Scientist: The target is elongation factor P hydroxylase from Pseudomonadota: MSAAGSVASTQDVSSPLCVKRVEAVFSRCFLARANTRLSGGYAEPLYLPAEKTGQMNVLRYREDFFASALHEVAHWCIAGSTRRLQTDFGYWYAPDGRNVAQQQAFENVEYKPQALEWFFARACGHNFRISADNLDGSAAGQGLNDAFELRVLVQAKHWCRVGLPPDGSLFFRALCREFGAEGSLNCLEFSLSSLK
The starting antibody Fv, numbered sequentially along each chain, is: VH: QVQLQQSGAELSKPGASVKMSCKASGYTFTSHLMHWIKQRPGQGLEWIGYIDPKSGKTEYNQNFKDKATLTADKSSSTAYMELSSLTSEDSAVYYCARLNAIKAYWGQGTTLTVSS VL: DIQLTQSPSSLAVSAGDNVTMSCKSSQSLLMGRRFKNNLAWYQQKPGQSPKLLIYWGSKRYSGVPDRFTGSGSGTDFTLTISRVQVEDLAIYYCHQPTVRSTFGGGTKLEIK

A model of the two together, with the target as the first chain:
């Protein structure tokens, strides 16, 4: 894994070894503070609060996918302490045929976590991609996807100015130390062209 | 094992207040929401509200905002519900419950009878 | 808030029959990130606290016999009990377990 100034332009951090580094960073930040571990190898993501004394909360991500790990940590950081008391944070959305209210609820849930995931991806040298599970394939879906990308971009630029939320800031800085990236927010640039 | 032990039956007069308890054991009390549910005789389950025991944050069903007050004592791992201005409509069994999408633990219920 | 409507309000059947009951949600309960239906079924026998039977729309809770089957998706859900037994006498509730929790009105199952 290269530091700033390396000629290696992109590292594929999706390998199992790279994902284990993200798990280690998560444990350093949150194992003691939040009694939570990050764990891969699952068919789909899920958050499971500890059921009994002596157990830990488990934040599950898909298989060994680096992007899945970052995505789930971003959601976890944004959810806050009350929502972390629920399995899967209590989220919902309609996969197909969302009405206007359902689409707004989706965007309100997703835009901050995905903006935060973008910072995590930059810390790791990983290419960030928008996760828009329910918008594929229609003309109306394409228009909504473009608007959502802009909303994510606006949020990322806002955080460059004002700073990340506390848990996100902690994890972002720890990722930067692990992967050798610049941790200063005012040195980061975000653009729609980097989403393509 | 996870257990929720509720306080005993209550007999009250109209206009009074009552406070009932739910003692949790077998898990970290501050790591889960505590819900309260009302069930009148022969009737269905009606959600009253929840308390987050760590922060004290509460949310209520609109029908109970002026009726119920939820509190929690972290040191004793006990949740409380106070019902005010009692009427005969408040005669019911009241449950505390630790609920999420995949698990449920219910107390045994506290029966409240409001009679003149 | 999400409203859950159960039907019928009661059923009377003979032991050995199959029964079906319905729960309809005012909003889709399909969680988009994981495609899980956020819907549970509970059994409440006379004098007892409710017990979880089914979660995520179709997954049986530990110890629940396989004659209990949850199905459906989105807004329309069904609980089916095959070969009903006398101990299945209960009221059955559907429940959506977000932080602002809601219950259906219940379906009472009686054995003739």
């Amino acid at each position: 894994m290269s530091a700033a100034g390396s000629v290696a332009s992109t590292q594929d951090v999706s390998s199992p070894l790279c994902v284990k580094r993200v798990e280690a960073v998560f444990s350093r930040c949150f194992l003691a503070r939040a009694n939570t571990r990050l764990s891969g190898g699952y068919a789909e993501p899920l958050y499971l609060p500890a059921e009994k004394t002596g157990q830990m909360n488990v934040l599950r991500y898909r298989e060994d996918f680096f992007a899945s790990a970052l995505h789930e940590v971003a959601h976890w950081c944004i959810a806050g302490s009350t929502r972390r008391l629920q399995t899967d944070f209590g989220y919902w959305y309609a996969p197909d045929g969302r009405n206007v209210a359902q689409q707004q609820a989706f965007e309100n849930v997703e835009y901050k976590p995905q903006a935060l995931e973008w910072f995590f991806a930059r810390a790791c040298g990983h290419n960030f991609r928008i996760s828009a599970d329910n918008l594929d394939g229609s003309a109306a879906g394409q228009g909504l996807n473009d608007a959502f990308e802009l909303r994510v971009l606006v949020q990322a630029k806002h955080w460059c100015r004002v700073g990340l939320p506390p848990d996100g800031s902690l994890f972002f800085r720890a990722l930067c130390r692990e992967f050798g990236a610049e941790g200063s927010l005012n040195c980061l640039e975000f653009s729609l062209s980097s989403l393509k | 094992q996870v257990q929720l032990q509720q306080s005993g039956a209550e007999l009250s007069k109209p206009g009074a207040s009552v406070k009932m308890s739910c003692k949790a054991s077998g898990y970290t009390f501050t790591s889960h929401l505590m819900h309260w549910i009302k069930q009148r005789p022969g009737q269905g389950l009606e959600w009253i509200g929840y308390i987050d025991p760590k922060s004290g944050k509460t949310e209520y069903n609109q029908n109970f905002k002026d009726k119920a007050t939820l509190t929690a004592d972290k040191s004793s791992s006990t949740a409380y519900m106070e019902l005010s201005s009692l009427t005969s409509e408040d005669s019911a069994v009241y449950y505390c419950a630790r609920l999420n999408a995949i698990k449920a633990y219910w107390g045994q219920g506290t029966t409240l009878t409001v009679s003149s | 808030d999400i409203q859950l409507t159960q039907s019928p309000s009661s059923l009377a059947v003979s032991a050995g029959d199959n029964v079906t009951m319905s729960c309809k949600s005012s909003q889709s309960l399909l969680m988009g990130r994981r495609f899980k239906n956020n819907l549970a079924w509970y059994q409440q026998k006379p004098g007892q606290s409710p017990k979880l039977l089914i979660y995520w729309g179709s997954k049986r809770y530990s110890g629940v016999p396989d004659r209990f089957t949850g199905s459906g998706s989105g807004t329309d859900f069904t609980l089916t009990i095959s070969r009903v037994q006398v101990e299945d006498l209960a009221i059955y509730y559907c429940h959506q377990p977000t932080v602002r929790s809601t219950f259906g009105g219940g379906t009472k199952l009686e054995i003739k």
Every structure here, and every gain, loss or lack of change, is a computational estimate rather than a measurement.

What does heavy-chain aspartate 52 to tyrosine do, in CDR-H2?

Colleague: The starting design has no reliable placement on the target, so Asp52 has no known partners. The predicted effect is negative. The variant is just as uncertain in position, leaving no contacts to explain the result.

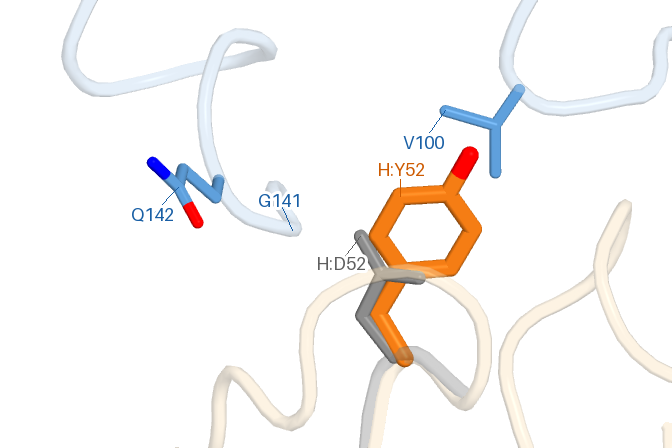
Heavy-chain aspartate 52 to tyrosine, with the old binder laid onto the new pose, the old side chain gray, the new one orange, and target Val100, Gly141 and Gln142 blue. Only one of the repeated predictions is pictured each time, with dashes for its possible hydrogen bonds; the text goes by what most predictions agree on, which may be fewer bonds.

Scientist: And heavy-chain arginine 98 to lysine, in CDR-H3?

Colleague: Arg98's partners are also unknown. Lysine comes out behind in the prediction. It keeps the charge with fewer hydrogen-bonding options, but without a settled pose that explanation is a guess.

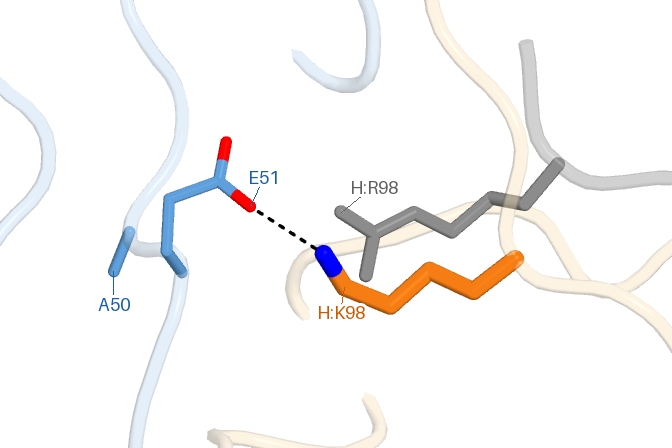
Heavy-chain arginine 98 to lysine, with target Ala50 and Glu51.

Scientist: What about light-chain phenylalanine 35 to glycine, in CDR-L1?

Colleague: No contacts can be assigned to Phe35. The mutation is expected to reduce affinity. Glycine removes a ring and loosens the backbone, though the still-unresolved complex cannot show whether either matters.

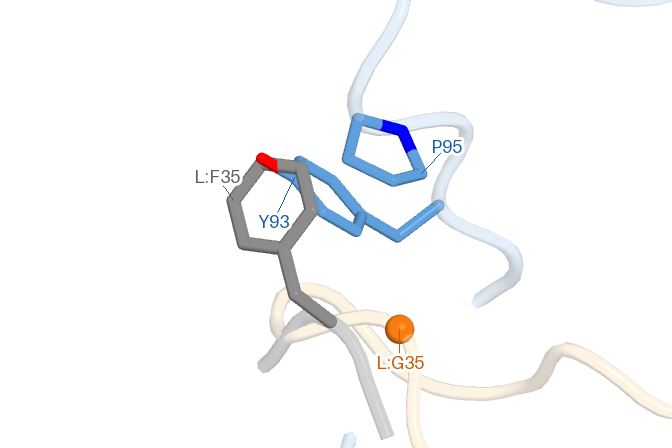
Light-chain phenylalanine 35 to glycine, with target Tyr93 and Pro95.

Scientist: Next door, light-chain lysine 36 to asparagine?

Colleague: What Lys36 touches is unclear. The predicted effect is negative, and the placement stays doubtful. Losing the positive charge is one possible cause.

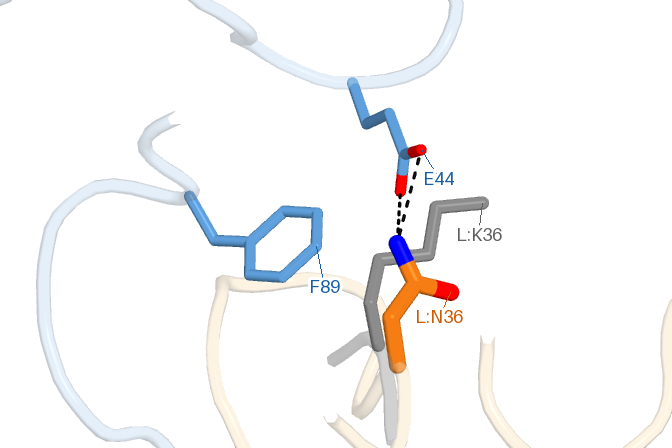
Light-chain lysine 36 to asparagine, with target Glu44 and Phe89.

Scientist: How does light-chain methionine 31 to proline fare, in the same loop?

Colleague: Met31 has no established contacts. Proline falls behind in the prediction, again without a trustworthy pose. It may constrain the backbone unfavorably here.

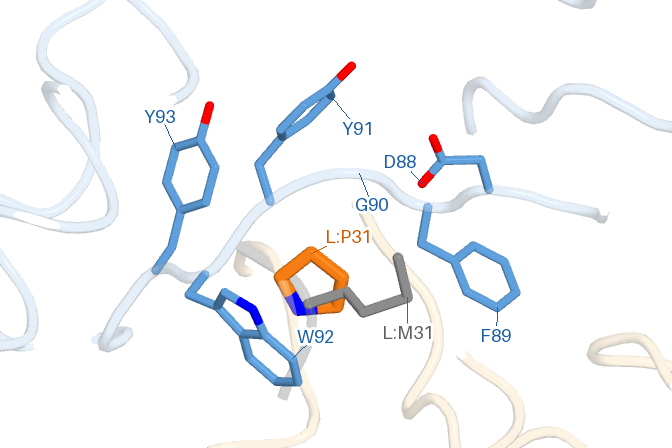
Light-chain methionine 31 to proline, with target Asp88, Tyr91 and Trp92.

Scientist: And heavy-chain asparagine 100 to glutamate, in CDR-H3?

Colleague: Asn100 has no defined partner at this stage. Glutamate is expected to reduce affinity. It adds both length and charge, and the uncertain structure cannot separate their effects.

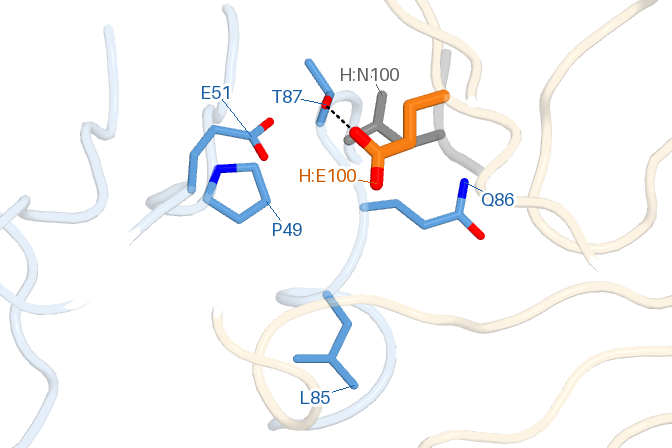
Heavy-chain asparagine 100 to glutamate, with target Glu51, Gln86 and Thr87.

Scientist: What happens with heavy-chain histidine 32 to isoleucine, in CDR-H1?

Colleague: His32's contacts are undetermined. The predicted effect is negative, so the starting sequence remains the working design. A polar ring becomes a branched hydrocarbon, but no dependable pose ties that to the outcome.

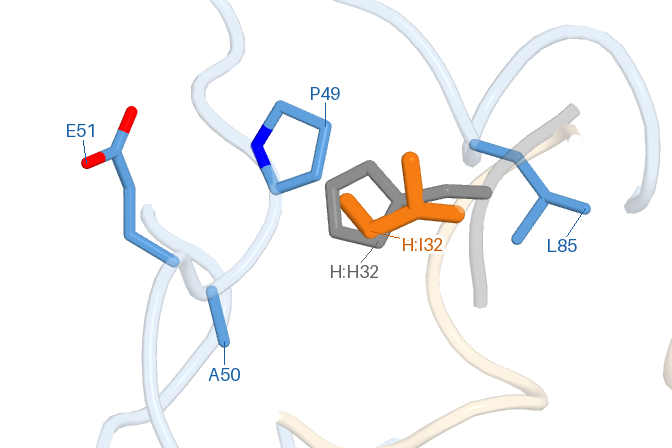
Heavy-chain histidine 32 to isoleucine, with target Pro49, Ala50 and Glu51.

Scientist: And light-chain glycine 32 to proline, in CDR-L1?

Colleague: Gly32 has no identifiable contacts. Proline comes out ahead in the prediction and enters the working design. The complex now has a credible pose, with Pro32 against the target's Tyr91, Trp92 and Phe106. Its ring probably suits this aromatic patch while steadying a flexible loop.

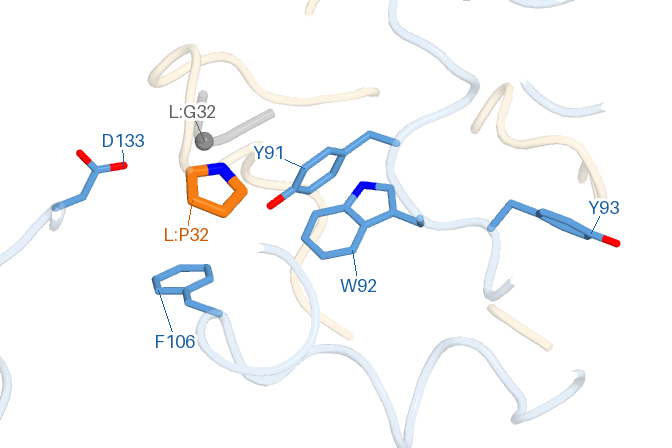
Light-chain glycine 32 to proline, with target Tyr91, Trp92 and Phe106.

Scientist: From there, what about light-chain methionine 31 to asparagine?

Colleague: Met31 only grazes target Asp88, Tyr91 and Trp92. The predicted effect is positive, and the mutation carries forward. Asn31 brushes Asp88 and Tyr91. The light-chain Ser28 backbone gains a hydrogen bond to target Tyr91, light-chain Thr98 shifts from target Trp92 to Tyr91, and light-chain Val99 leaves target Gln86. With so little direct contact, asparagine may help by letting the loop settle.

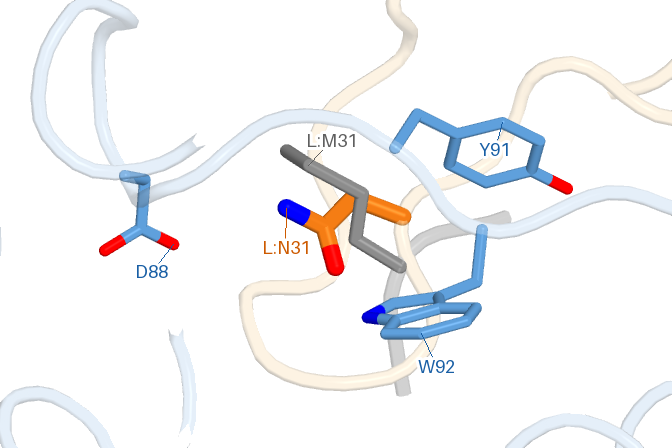
Light-chain methionine 31 to asparagine, with target Asp88, Tyr91 and Trp92.

Scientist: What does heavy-chain aspartate 52 to isoleucine do?

Colleague: Asp52 hydrogen-bonds to target Thr82 and rests against Leu85. Isoleucine is expected to reduce affinity. It touches both but cannot make the hydrogen bond. Heavy-chain Tyr50 and Lys57 also lose target Thr82, and heavy-chain His32 loses target Pro49. Taken with the tyrosine result, this suggests the site prefers a short polar group.

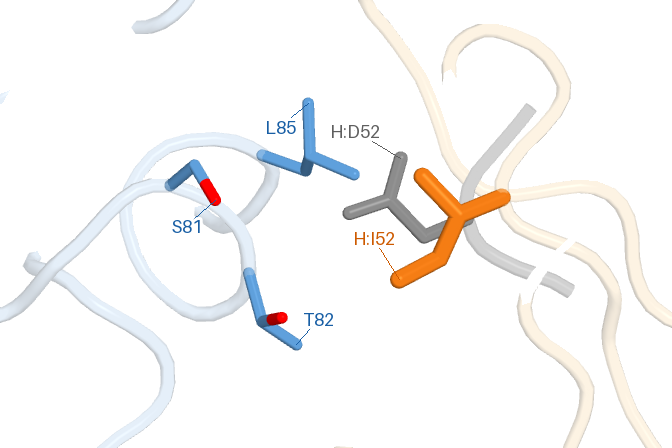
Heavy-chain aspartate 52 to isoleucine, with target Ser81, Thr82 and Leu85.

Scientist: And light-chain asparagine 31 to valine?

Colleague: Asn31 makes only glancing contact with target Asp88 and Tyr91. The predicted effect is strongly negative, and the pose becomes unreliable. Such light contacts hardly explain that. Valine, like proline, restricts the backbone more than methionine or asparagine does, so loop shape may be the cause.

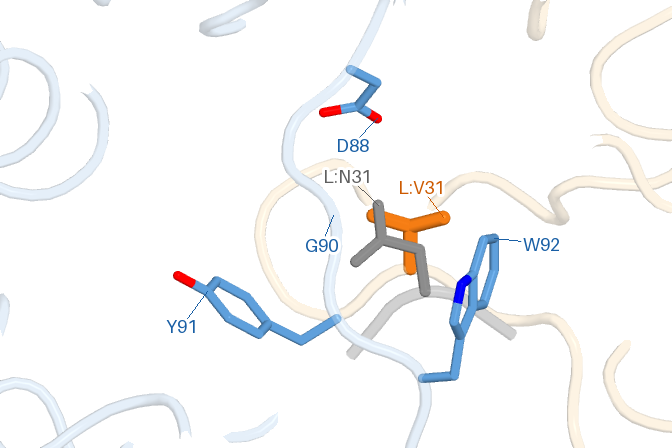
Light-chain asparagine 31 to valine, with target Asp88, Gly90, Tyr91 and Trp92.

Scientist: How about heavy-chain leucine 33 to tyrosine, in CDR-H1?

Colleague: Leu33 nestles against target Leu85 and Gln86. Tyrosine comes out far behind in the prediction, with no dependable placement left. Its larger, rigid ring may not fit the space that leucine fills.

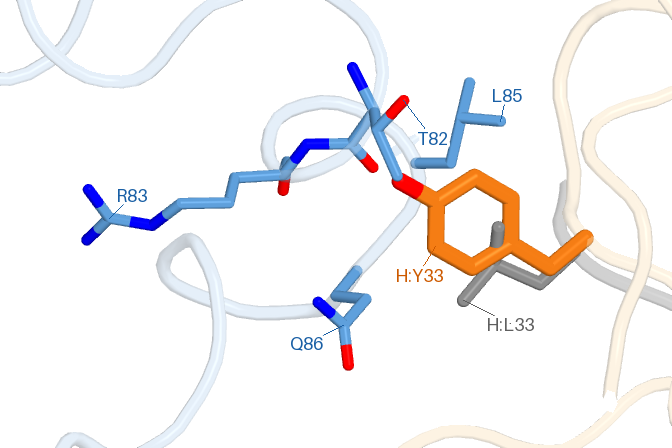
Heavy-chain leucine 33 to tyrosine, laid onto the earlier design's pose, with target Thr82, Leu85 and Gln86.

Scientist: And light-chain arginine 33 to lysine, in CDR-L1?

Colleague: Arg33 forms salt bridges with target Glu72, Asp88 and Glu110, hydrogen-bonds to His75, and lies against His75 and Val109. The predicted effect is negative. Lysine touches His75 and Tyr91 and keeps the Glu72 bridge, but loses the other bridges and the hydrogen bond. Nearby contacts shift too. Arginine's broad guanidinium group can probably span this acidic cluster where lysine's amine cannot.

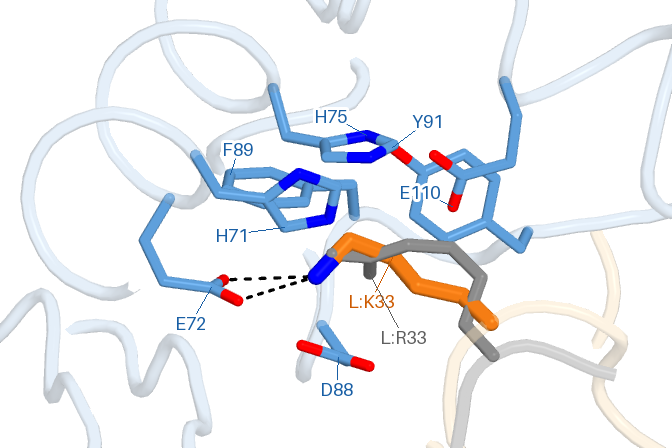
Light-chain arginine 33 to lysine, with target Glu72, His75, Asp88 and Glu110.

Scientist: What about its neighbor, light-chain arginine 34 to methionine?

Colleague: Arg34 sits against target Pro45 and Asp88 and forms salt bridges with Glu72 and Asp88. The mutation is expected to reduce affinity. Methionine touches Leu46 and Asp88 but makes no bridges, and light-chain Arg33 loses its polar links to target His75 and Glu110. The acidic patch seems to need charge here, and the arginines may help position each other.

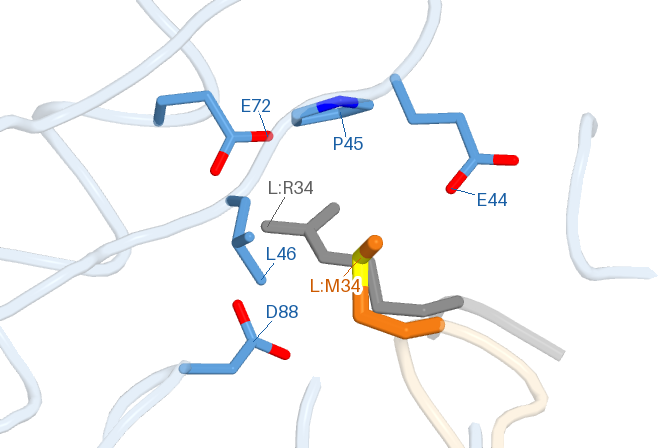
Light-chain arginine 34 to methionine, with target Pro45, Leu46, Glu72 and Asp88.

Scientist: And heavy-chain asparagine 100 to aspartate?

Colleague: Asn100 touches target Thr87 and hydrogen-bonds to it. Aspartate comes out ahead in the prediction and joins the working design. It keeps those interactions and adds a hydrogen bond to the Thr87 backbone, which may outweigh light-chain Ser28 and Thr98 losing target Tyr91. Glutamate's earlier result suggests that length matters as well as charge, though it comes from a design with no settled pose.

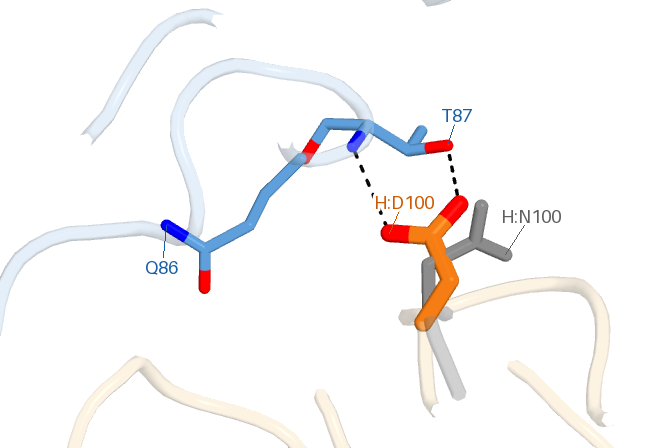
Heavy-chain asparagine 100 to aspartate, with target Gln86 and Thr87.

Scientist: How does heavy-chain leucine 33 to asparagine fare?

Colleague: Leu33 still lies against target Leu85 and Gln86. Asparagine is expected to reduce affinity sharply, and the placement becomes uncertain. It resembles leucine in size but is polar. Alongside tyrosine, that suggests the site needs both moderate size and a hydrophobic surface.

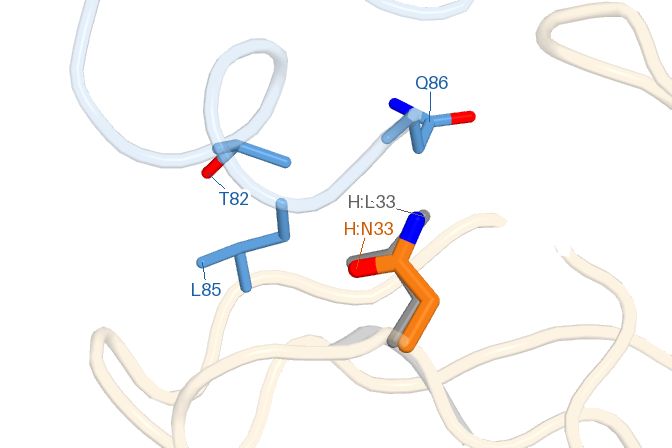
Heavy-chain leucine 33 to asparagine, laid onto the earlier design's pose, with target Thr82, Leu85 and Gln86.

Scientist: And heavy-chain aspartate 100 to valine?

Colleague: Asp100 hydrogen-bonds to target Thr87, including its backbone. The predicted effect is strongly negative. Valine only skims Thr87, and a new hydrogen bond from the light-chain Ser26 backbone to target Asn99 does not compensate. Losing the short polar anchor is the likely cause.

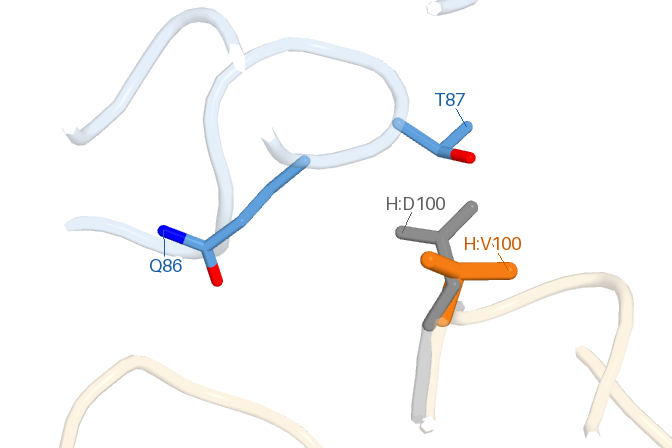
Heavy-chain aspartate 100 to valine, with target Gln86 and Thr87.

Scientist: Which design is best overall?

Colleague: The one combining light-chain glycine 32 to proline, light-chain methionine 31 to asparagine and heavy-chain asparagine 100 to aspartate. It comes out far ahead of the start in the prediction, with a confidently modelled interface: VH: QVQLQQSGAELSKPGASVKMSCKASGYTFTSHLMHWIKQRPGQGLEWIGYIDPKSGKTEYNQNFKDKATLTADKSSSTAYMELSSLTSEDSAVYYCARLDAIKAYWGQGTTLTVSS VL: DIQLTQSPSSLAVSAGDNVTMSCKSSQSLLNPRRFKNNLAWYQQKPGQSPKLLIYWGSKRYSGVPDRFTGSGSGTDFTLTISRVQVEDLAIYYCHQPTVRSTFGGGTKLEIK

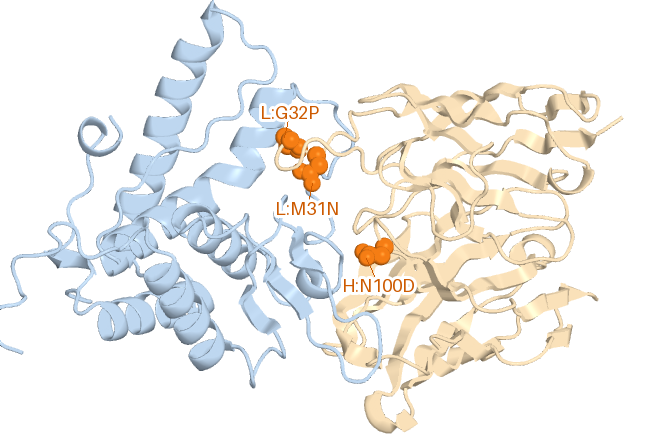
The whole final complex, with the target pale blue, the binder pale orange and the side chains that differ from the start as orange spheres.

Scientist: So what does this target want from a binder?

Colleague: On the light chain, the predictions favor arginines at 33 and 34 facing the target's acidic cluster of Glu72, Asp88 and Glu110. They favor proline at 32 against target Tyr91, Ala105 and Phe106, with asparagine beside it at 31. In the final model, light-chain Lys36 also pairs with target Glu44, and light-chain Phe35 meets target Asp133.

On the heavy chain, they favor short hydrogen-bonding aspartates at 52 and 100, for target Thr82 and Thr87 respectively, and a medium-sized hydrophobic leucine at 33 against target Leu85 and Gln86. Heavy-chain Arg98 and Lys103 form modelled salt bridges with target Glu51, while heavy-chain His32 touches target Pro49 and hydrogen-bonds to the Ala50 backbone.

The predictions disfavor trading the interface arginines for lysine or methionine, replacing those aspartates with hydrophobic residues, putting a bulky or polar side chain at heavy-chain 33, and placing proline or valine at light-chain 31.